A helical tyrosine, nestled among antibody loops, is the landmark of this site on ClpX, the ATP-binding subunit of the Clp protease, here from a Bacillota bacterium. The binder is an antibody Fv, numbered sequentially along each chain. All structures and binding effects described here are computed, not measured.

Target: MLKFGLIPEFVGRVPVVVTLQNLNEDALVQILQEPKNALIKQYKYLFELDDVELEFTDSSIRAIAKLAVDRETGARGLRAIIEGFINDIMFEIPSDKTIEKCVITEDTILKNSGPQIVYNEKKLPIKERRKTEDKDSA

Starting Fv: VH: QVQLKQSGPGLVQPSQSLSITCTVSGFSLTSYGVHWVRQSPGKGLEWLGVIMKRGIDLYNTPFTSRLSINKDNSKSQVFFKMNSLQSNDTAIYYCARQEPGRELALDYWGQGTLVTVSA VL: DILLTQSPVILSVSPGERVSFSCRASQSYSNYLHWYQQRTNGSPRLLIKYTSTLADGIPSRFSGSGSGTDFTLSINSVESEDIADYYCQQHSGTKITFGAGTKLELK

Computed backbone of the complex, before any changes:
């Protein structure tokens, strides 16, 4: 079929076919970002706990939605798709305190390439403060 | 000298809105998240939501339709607004600072704002 | 969702006794657990963070332990100023949950 339909198959036991439509890509893009507790906001919150700004490019958001459409999982599958690439990144973020920003791109999702990482060496505060503390403790 | 000071107690008519301002000192809202928690005899301590240092706001599910949390970093103020109050919303409302890190400890609390929703 | 069950509801002890507060989580999470004290007419006060670390300014008679689903707050010698309600707190993802509390009172 066209955009919406499954080709109905009559089985001798079920003469009425309920046509189910997967949410289209545009609707899933909205579900990812527009609700008050949107999935995207929830992941940004989790990264902020590690003092890292998480960004999703517009094309990455659309790529997540497209995968859900292609897998016919609709909105229920969005979390699983994000977990497929985000969990390894979340595991590695705490090991480098200089990471300031993590950008999820279309390639991060579709080619399983790593995210774009922005570093800030100034996130290493202890070494820059030791000279002052040495004075106080003498 | 970390302090969170909340606007004073309120009497609210049913179906009206509640607004509380939490003014912070001794730290920057660009460096710390602020949570809202309420306490009632029937439900104890109940987490309502958070606004994080980068402005991300998240809410406990029952409150998503009627609660908004905003802030003004330059004024060191966090704004709590809840609509459509009913009698079971009578509680003490607290703002609390999130300790840095991923374990979500709340290290400093405001003095609380008693909110009574009249019958 | 996390459900935190605190027991007992009330602890009645004499000054100087050792007392323990129980908090049990409905599932095993990797998250740490925190404890708060609330005296009459006061705000909650962070006592123990990350299961076992004393918060700033908290006397050493308080301690915390536990793992998995079972967590304990202990006071090794209760003082009159310890009369309060005690709450445990944990989170799952973005949601914070508190226990219903245990009231500590003197006999």
């Amino acid at each position: 079929m066209l955009k919406f339909g499954l080709i109905p198959e009559f089985v001798g036991r079920v003469p009425v076919v309920v046509t189910l439509q997967n949410l289209n890509e545009d609707a899933l893009v909205q579900i990812l970002q527009e609700p008050k507790n949107a999935l995207i906001k929830q992941y940004k919150y989790l990264f902020e706990l590690d003092d890292v700004e998480l960004e999703f490019t517009d094309s990455s958001i659309r790529a997540i939605a497209k995968l859900a459409v292609d897998r016919e999982t609709g909105a229920r599958g969005l979390r699983a798709i994000i977990e497929g690439f985000i969990n390894d990144i979340m595991f590695e973020i705490p090991s480098d305190k200089t990471i300031e920003k993590c950008v999820i791109t279309e390639d991060t999702i579709l080619k399983n390439s790593g995210p774009q990482i922005v570093y800030n060496e100034k996130k290493l505060p202890i070494k820059e403060r030791r000279k002052t503390e040495d004075k106080d403790s003498a | 000298q970390v302090q969170l000071k909340q606007s004073g107690p309120g009497l609210v008519q049913p179906s009206q809105s509640l607004s509380i301002t939490c003014t912070v000192s001794g730290f920057s809202l660009t460096s710390y998240g602020v949570h809202w928690v309420r306490q009632s005899p029937g439900k104890g301590l109940e987490w309502l939501g958070v606004i994080m240092k980068r402005g991300i706001d998240l809410y406990n599910t029952p409150f998503t339709s009627r609660l908004s949390i905003n802030k003004d970093n330059s004024k060191s103020q966090v704004f709590f607004k809840m609509n459509s109050l009913q009698s079971n919303d009578t509680a003490i409302y607290y703002c609390a600072r999130q300790e840095p890190g991923r374990e979500l400890a709340l290290d400093y609390w405001g003095q609380g704002t008693l909110v009574t929703v009249s019958a | 969702d996390i459900l935190l069950t605190q027991s007992p509801v009330i602890l009645s002890v004499s000054p100087g006794e050792r007392v323990s507060f129980s908090c049990r989580a409905s599932q095993s999470y990797s998250n740490y657990l925190h404890w708060y004290q609330q005296r009459t007419n006061g705000s909650p006060r962070l006592l123990i963070k990350y299961t076992s670390t004393l918060a700033d300014g908290i006397p050493s008679r308080f301690s915390g332990s536990g793992s998995g689903t079972d967590f304990t707050l202990s006071i090794n010698s209760v003082e009159s100023e310890d009369i309060a309600d005690y709450y445990c707190q944990q989170h799952s993802g973005t949601k914070i949950t508190f226990g219903a509390g245990t009231k500590l009172e003197l006999k």

The tyrosine is Y45, flanked by L49, lysines K36 and K41, and acidic E48, D50, D51 and E53. Each round edits the parent sequence, the best design so far, and is compared with it.

## Round 1: heavy-chain I56→Q and R102→M

I56, in CDR-H2, rests against target K41 and K44. R102, in CDR-H3, touches L49 and P94 and forms a salt bridge with D50. Together the edits are predicted to weaken binding. The antibody repositions, with Q56 hydrogen-bonding to target E48 and M102 lying among L46, F47, M90 and I93. Losing the salt bridge may contribute, but neither edit is isolated.

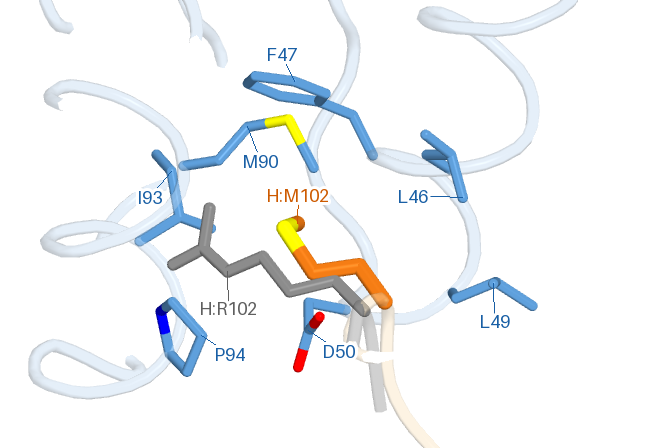
Heavy-chain R102→M, old side chain gray and new orange, with target residues including L46, D50 and M90 in blue. Each close-up shows one of several predicted models, with close polar atoms joined by dashes; only those that persist from model to model count as bonds in the text.

## Round 2: heavy-chain G101→A

G101, in CDR-H3, only grazes target L49. Predicted binding is essentially unchanged, and the parent stays. A101 makes no consistent target contact, so its methyl group seems to add little.

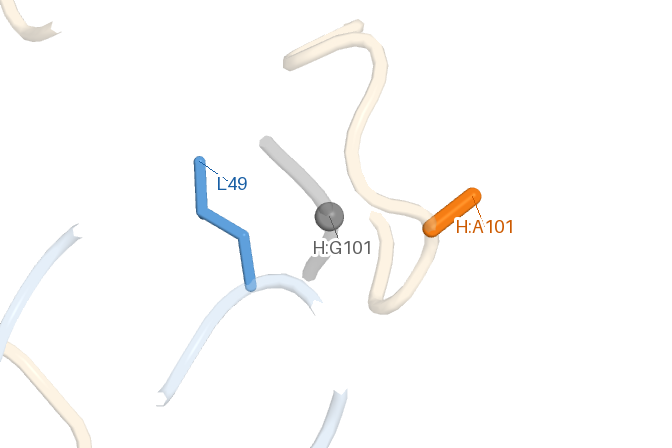
Heavy-chain G101→A with target L49.

## Round 3: heavy-chain I56→W and L104→R

I56 lies against target K41 and K44, and L104, in CDR-H3, against Y45 and L49. This pair is predicted to weaken binding. Both replacements keep those neighbors, but heavy-chain D57 loses its backbone hydrogen bond to K41. Extra bulk at 56 or a charge beside nonpolar L49 could be responsible.

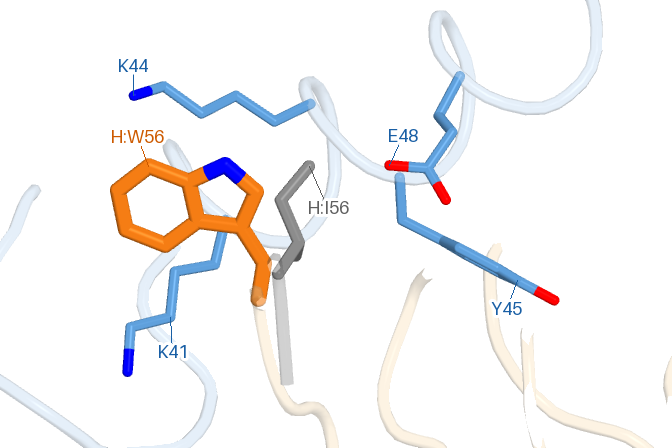
Heavy-chain I56→W with target K41, K44, Y45 and E48.

## Round 4: heavy-chain Y59→R

Y59, in CDR-H2, leans on target K36 and hydrogen-bonds through its backbone to N37. Arginine here is predicted to weaken binding greatly. It retains those contacts but brings positive charge close to K36 and K41, making repulsion a likely cause. The antibody shifts, and heavy-chain L67 loses its backbone bond to K36.

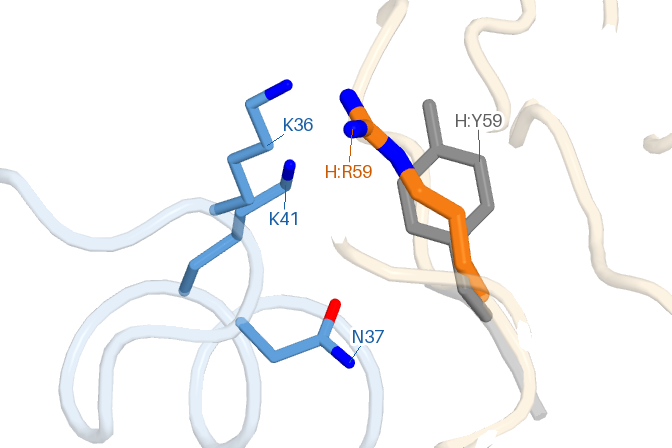
Heavy-chain Y59→R with target K36, N37 and K41.

## Round 5: heavy-chain Y59→I and G101→A

Y59 meets target K36 and N37, while G101 brushes L49. The combination is predicted to weaken binding, although both positions keep their contacts. Since G101→A alone was neutral, suspicion falls on Y59→I. A flat ring may suit the lysine's long side chain better than a branched group does.

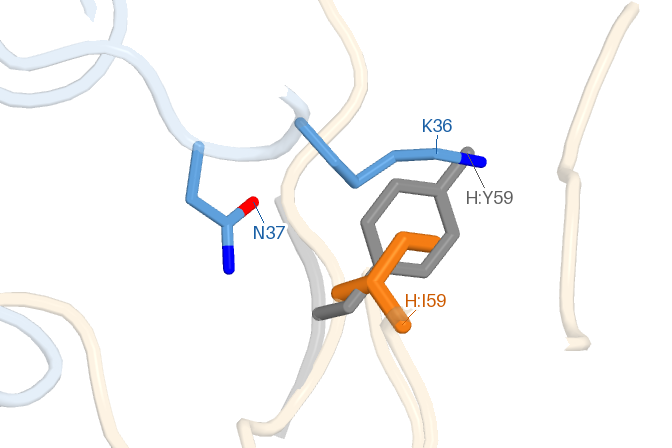
Heavy-chain Y59→I with target K36 and N37.

## Round 6: heavy-chain Q98→M

Q98, in CDR-H3, makes only glancing contact with target Y45 and L49. The edit is predicted to strengthen binding and enters the parent sequence. M98 settles against L49, where a flexible nonpolar chain probably fits better than a polar amide. The gain comes even though heavy-chain L104 loses touch with Y45, and light-chain T94 with Q42.

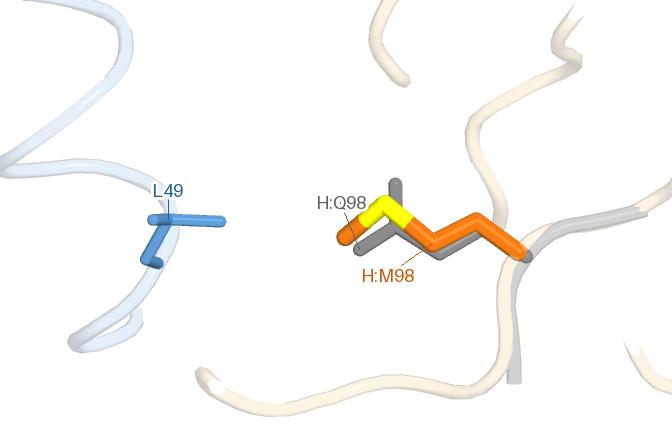
Heavy-chain Q98→M with target L49.

## Round 7: heavy-chain R97→F and L104→D

In CDR-H3, R97 has no lasting target contact and L104 touches L49. Little change in binding is predicted, so neither edit is kept. The Fv moves, placing F97 against target R130 and pairing D104 with K127, while heavy-chain K53 loses its backbone bond to E48. Gains and losses may cancel.

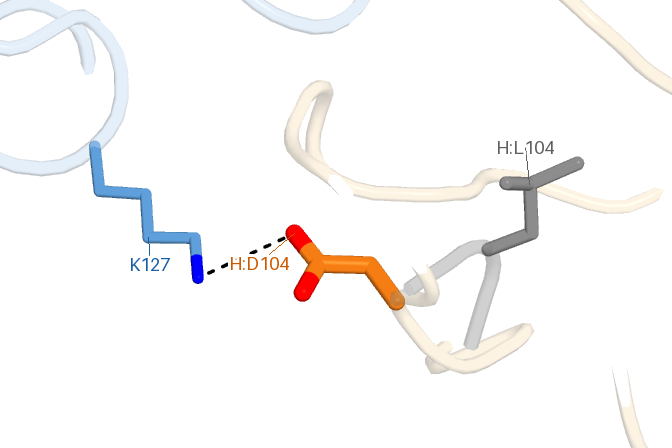
Heavy-chain L104→D with target K127.

## Round 8: heavy-chain S28→Q and K53→Y

S28, in CDR-H1, has no regular partner. K53, in CDR-H2, contacts target E48 and forms a salt bridge with D51. These edits are predicted to strengthen binding, and both are carried forward.

Q28 hydrogen-bonds to target S137. Y53 hydrogen-bonds to E48 and D51 and lies against R130, which heavy-chain S31 and Y32 now also engage, with Y32 bonding to D134 too. This wider footprint plausibly explains the gain, though credit cannot be divided between the edits.

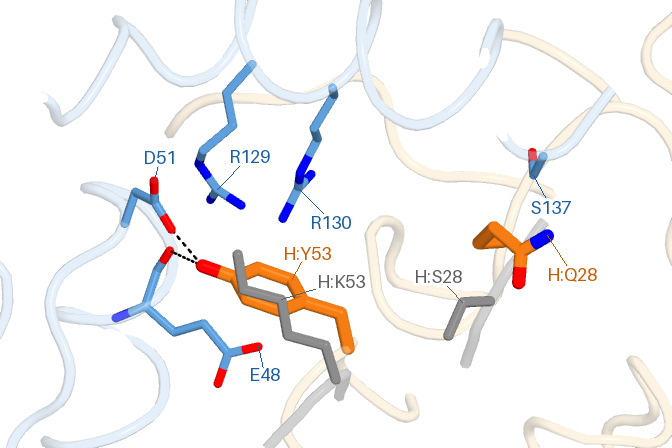
Heavy-chain K53→Y and S28→Q with target E48, D51, R130 and S137.

## Round 9: heavy-chain R102→Y

R102 touches target L49 and pairs with D50. A large weakening of binding is predicted. Y102 finds no stable partner, and heavy-chain Y53 loses its backbone bond to E48. Together with round 1, this suggests that the positive charge facing D50 matters.

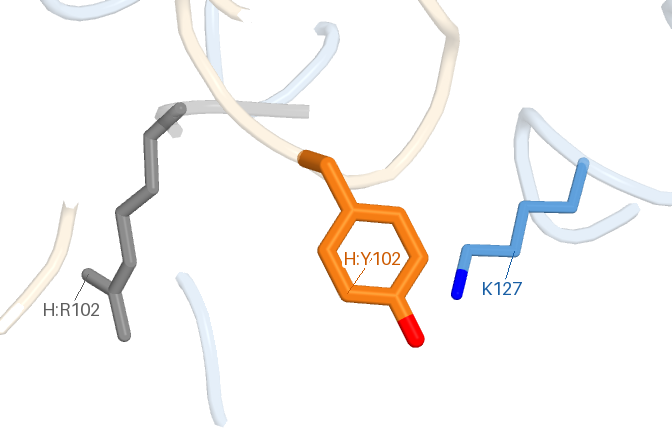
Heavy-chain R102→Y with target K127.

## Round 10: heavy-chain Y53→F

Y53 sits against target E48 and R130 and hydrogen-bonds to E48 and D51. Removing its hydroxyl leaves predicted binding about level, and tyrosine stays. F53 keeps the ring contacts and its own backbone bond to E48, while heavy-chain R54 switches its salt bridge from E53 to D51. The ring appears to matter more than the hydroxyl.

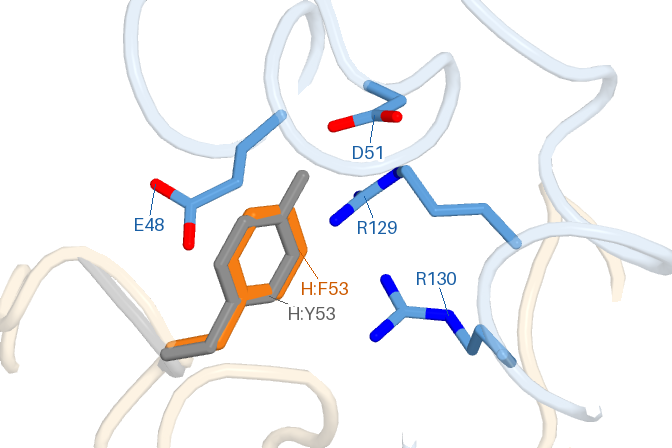
Heavy-chain Y53→F with target E48, D51 and R130.

## Round 11: heavy-chain R54→N

R54, in CDR-H2, contacts target E48 and forms a salt bridge with E53. Asparagine is predicted to weaken binding sharply. The variant cannot be placed reliably on the target, so its contacts are unknown. A short, neutral side chain presumably cannot replace arginine's reach and charge in this acidic patch.

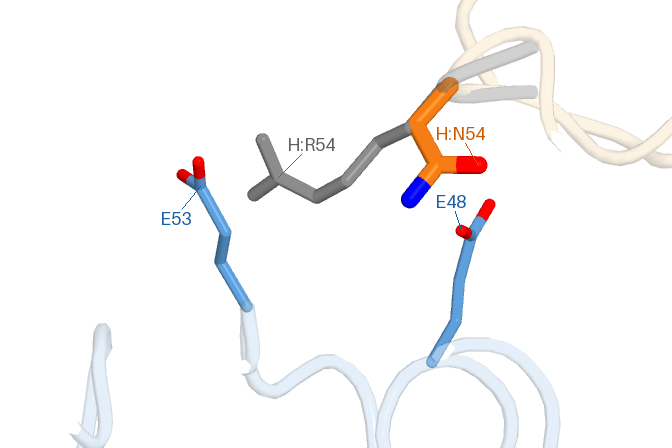
Heavy-chain R54→N, laid onto the parent's pose, with target E48 and E53.

## Round 12: heavy-chain Y59→I and P100→R

Y59 contacts target K36 and N37, and P100, in CDR-H3, rests on I126 and R130. The two edits are predicted to weaken binding. I59 keeps the old contacts and R100 gains a salt bridge with D51, but heavy-chain S31 and Y32 lose contacts with R130. Y59→I was already suspect, so the share due to P100→R is uncertain.

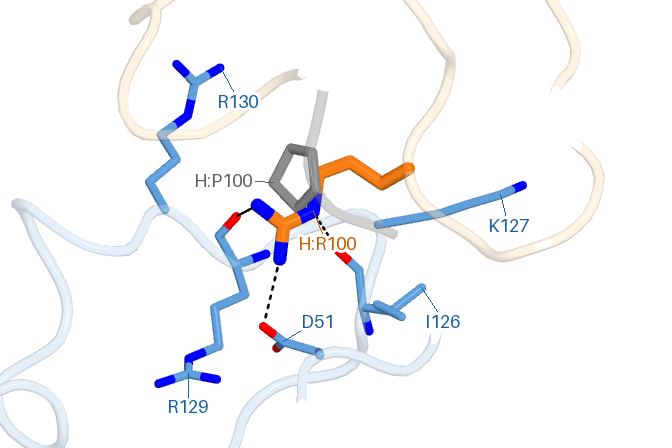
Heavy-chain P100→R with target D51, I126 and R130.

## Round 13: heavy-chain I56→Y

I56 now touches target K41, K44 and Y45. The prediction is that tyrosine weakens binding. Y56 trades Y45 for E48, and heavy-chain Y53 loses contact with R130. With the glutamine and tryptophan variants, this suggests a preference for a compact nonpolar side chain.

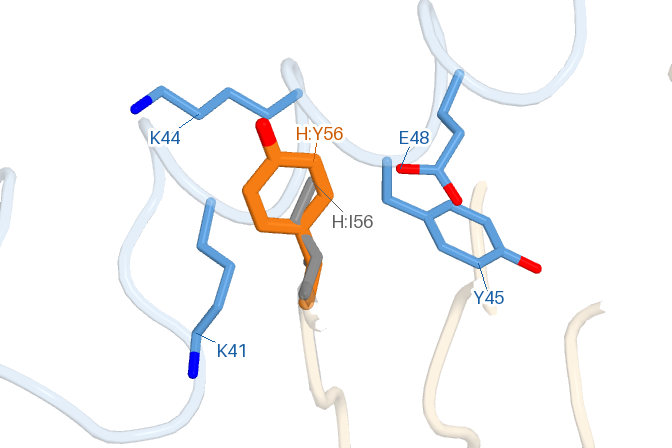
Heavy-chain I56→Y with target K41, K44, Y45 and E48.

## Round 14: heavy-chain P100→Y

P100 lies against target I126 and R130. Replacing it is predicted to weaken binding. Y100 touches the same residues, so the contacts offer no explanation. Proline may help by restraining the shape of CDR-H3, which would also fit round 12.

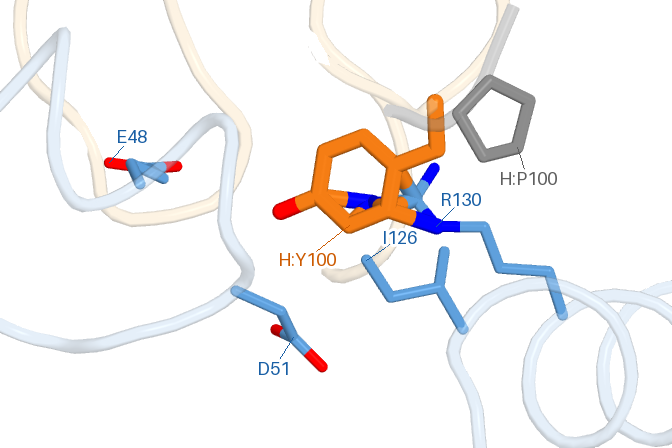
Heavy-chain P100→Y with target E48, D51, I126 and R130.

## Round 15: heavy-chain M52→G and light-chain T94→Y

M52, in CDR-H2, contacts target Y45 and E48, while T94, in CDR-L3, touches Y45. The pair is predicted to strengthen binding, and both edits are kept. G52 hardly reaches the target, whereas light-chain Y94 lies against both Q42 and Y45. The ring may cover this helix better, or glycine may relieve crowding; neither edit was tried alone.

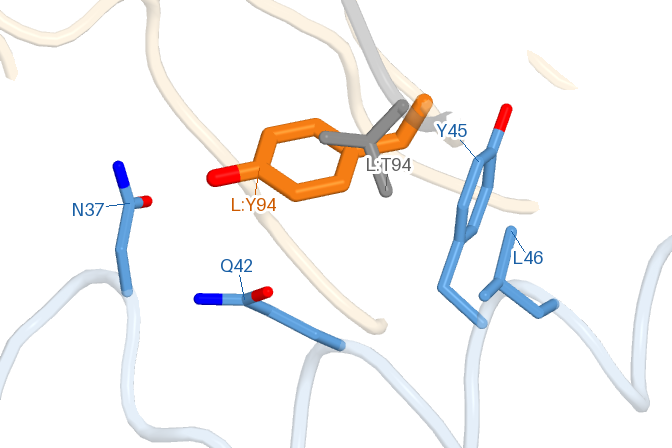
Light-chain T94→Y with target N37, Q42, Y45 and L46.

## The resulting Fv

The best design carries heavy-chain S28→Q, M52→G, K53→Y and Q98→M, plus light-chain T94→Y. Its interface is modelled with confidence, and it is predicted to bind far more strongly than the starting Fv.

Final Fv: VH: QVQLKQSGPGLVQPSQSLSITCTVSGFQLTSYGVHWVRQSPGKGLEWLGVIGYRGIDLYNTPFTSRLSINKDNSKSQVFFKMNSLQSNDTAIYYCARMEPGRELALDYWGQGTLVTVSA VL: DILLTQSPVILSVSPGERVSFSCRASQSYSNYLHWYQQRTNGSPRLLIKYTSTLADGIPSRFSGSGSGTDFTLSINSVESEDIADYYCQQHSGYKITFGAGTKLELK

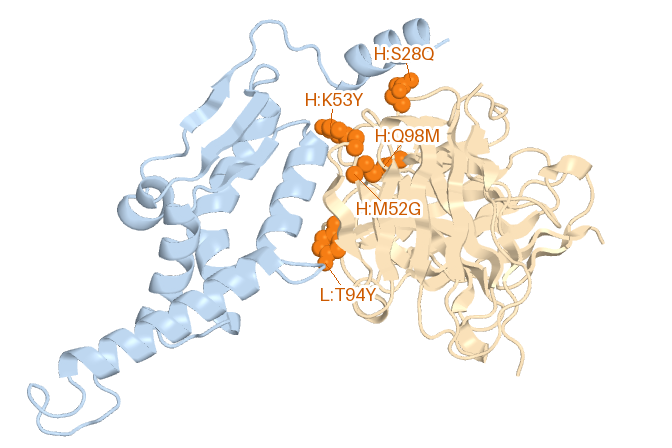
The final complex, with the target pale blue, the binder pale orange and changed side chains as orange spheres.

## What this target wants

The predictions favor nonpolar and aromatic cover for target Y45 and L49. Heavy-chain V50, I56 and L58 and light-chain Y94 surround the tyrosine, while heavy-chain M98 and L104 meet the leucine.

Around this core, they favor complementary charges: heavy-chain R54 facing E53, R102 facing D50 and D57 facing K41. They also favor heavy-chain Y59 beside K36, an aromatic ring at heavy-chain 53 between E48 and R130, and heavy-chain P100 against I126 and R130, with CDR-H1 extending the interface to E133 and D134.

On the heavy chain, the predictions argue against replacing R54, R102 or P100, putting a bulky ring at 56, and above all at 59, bringing positive charge near the target's lysines.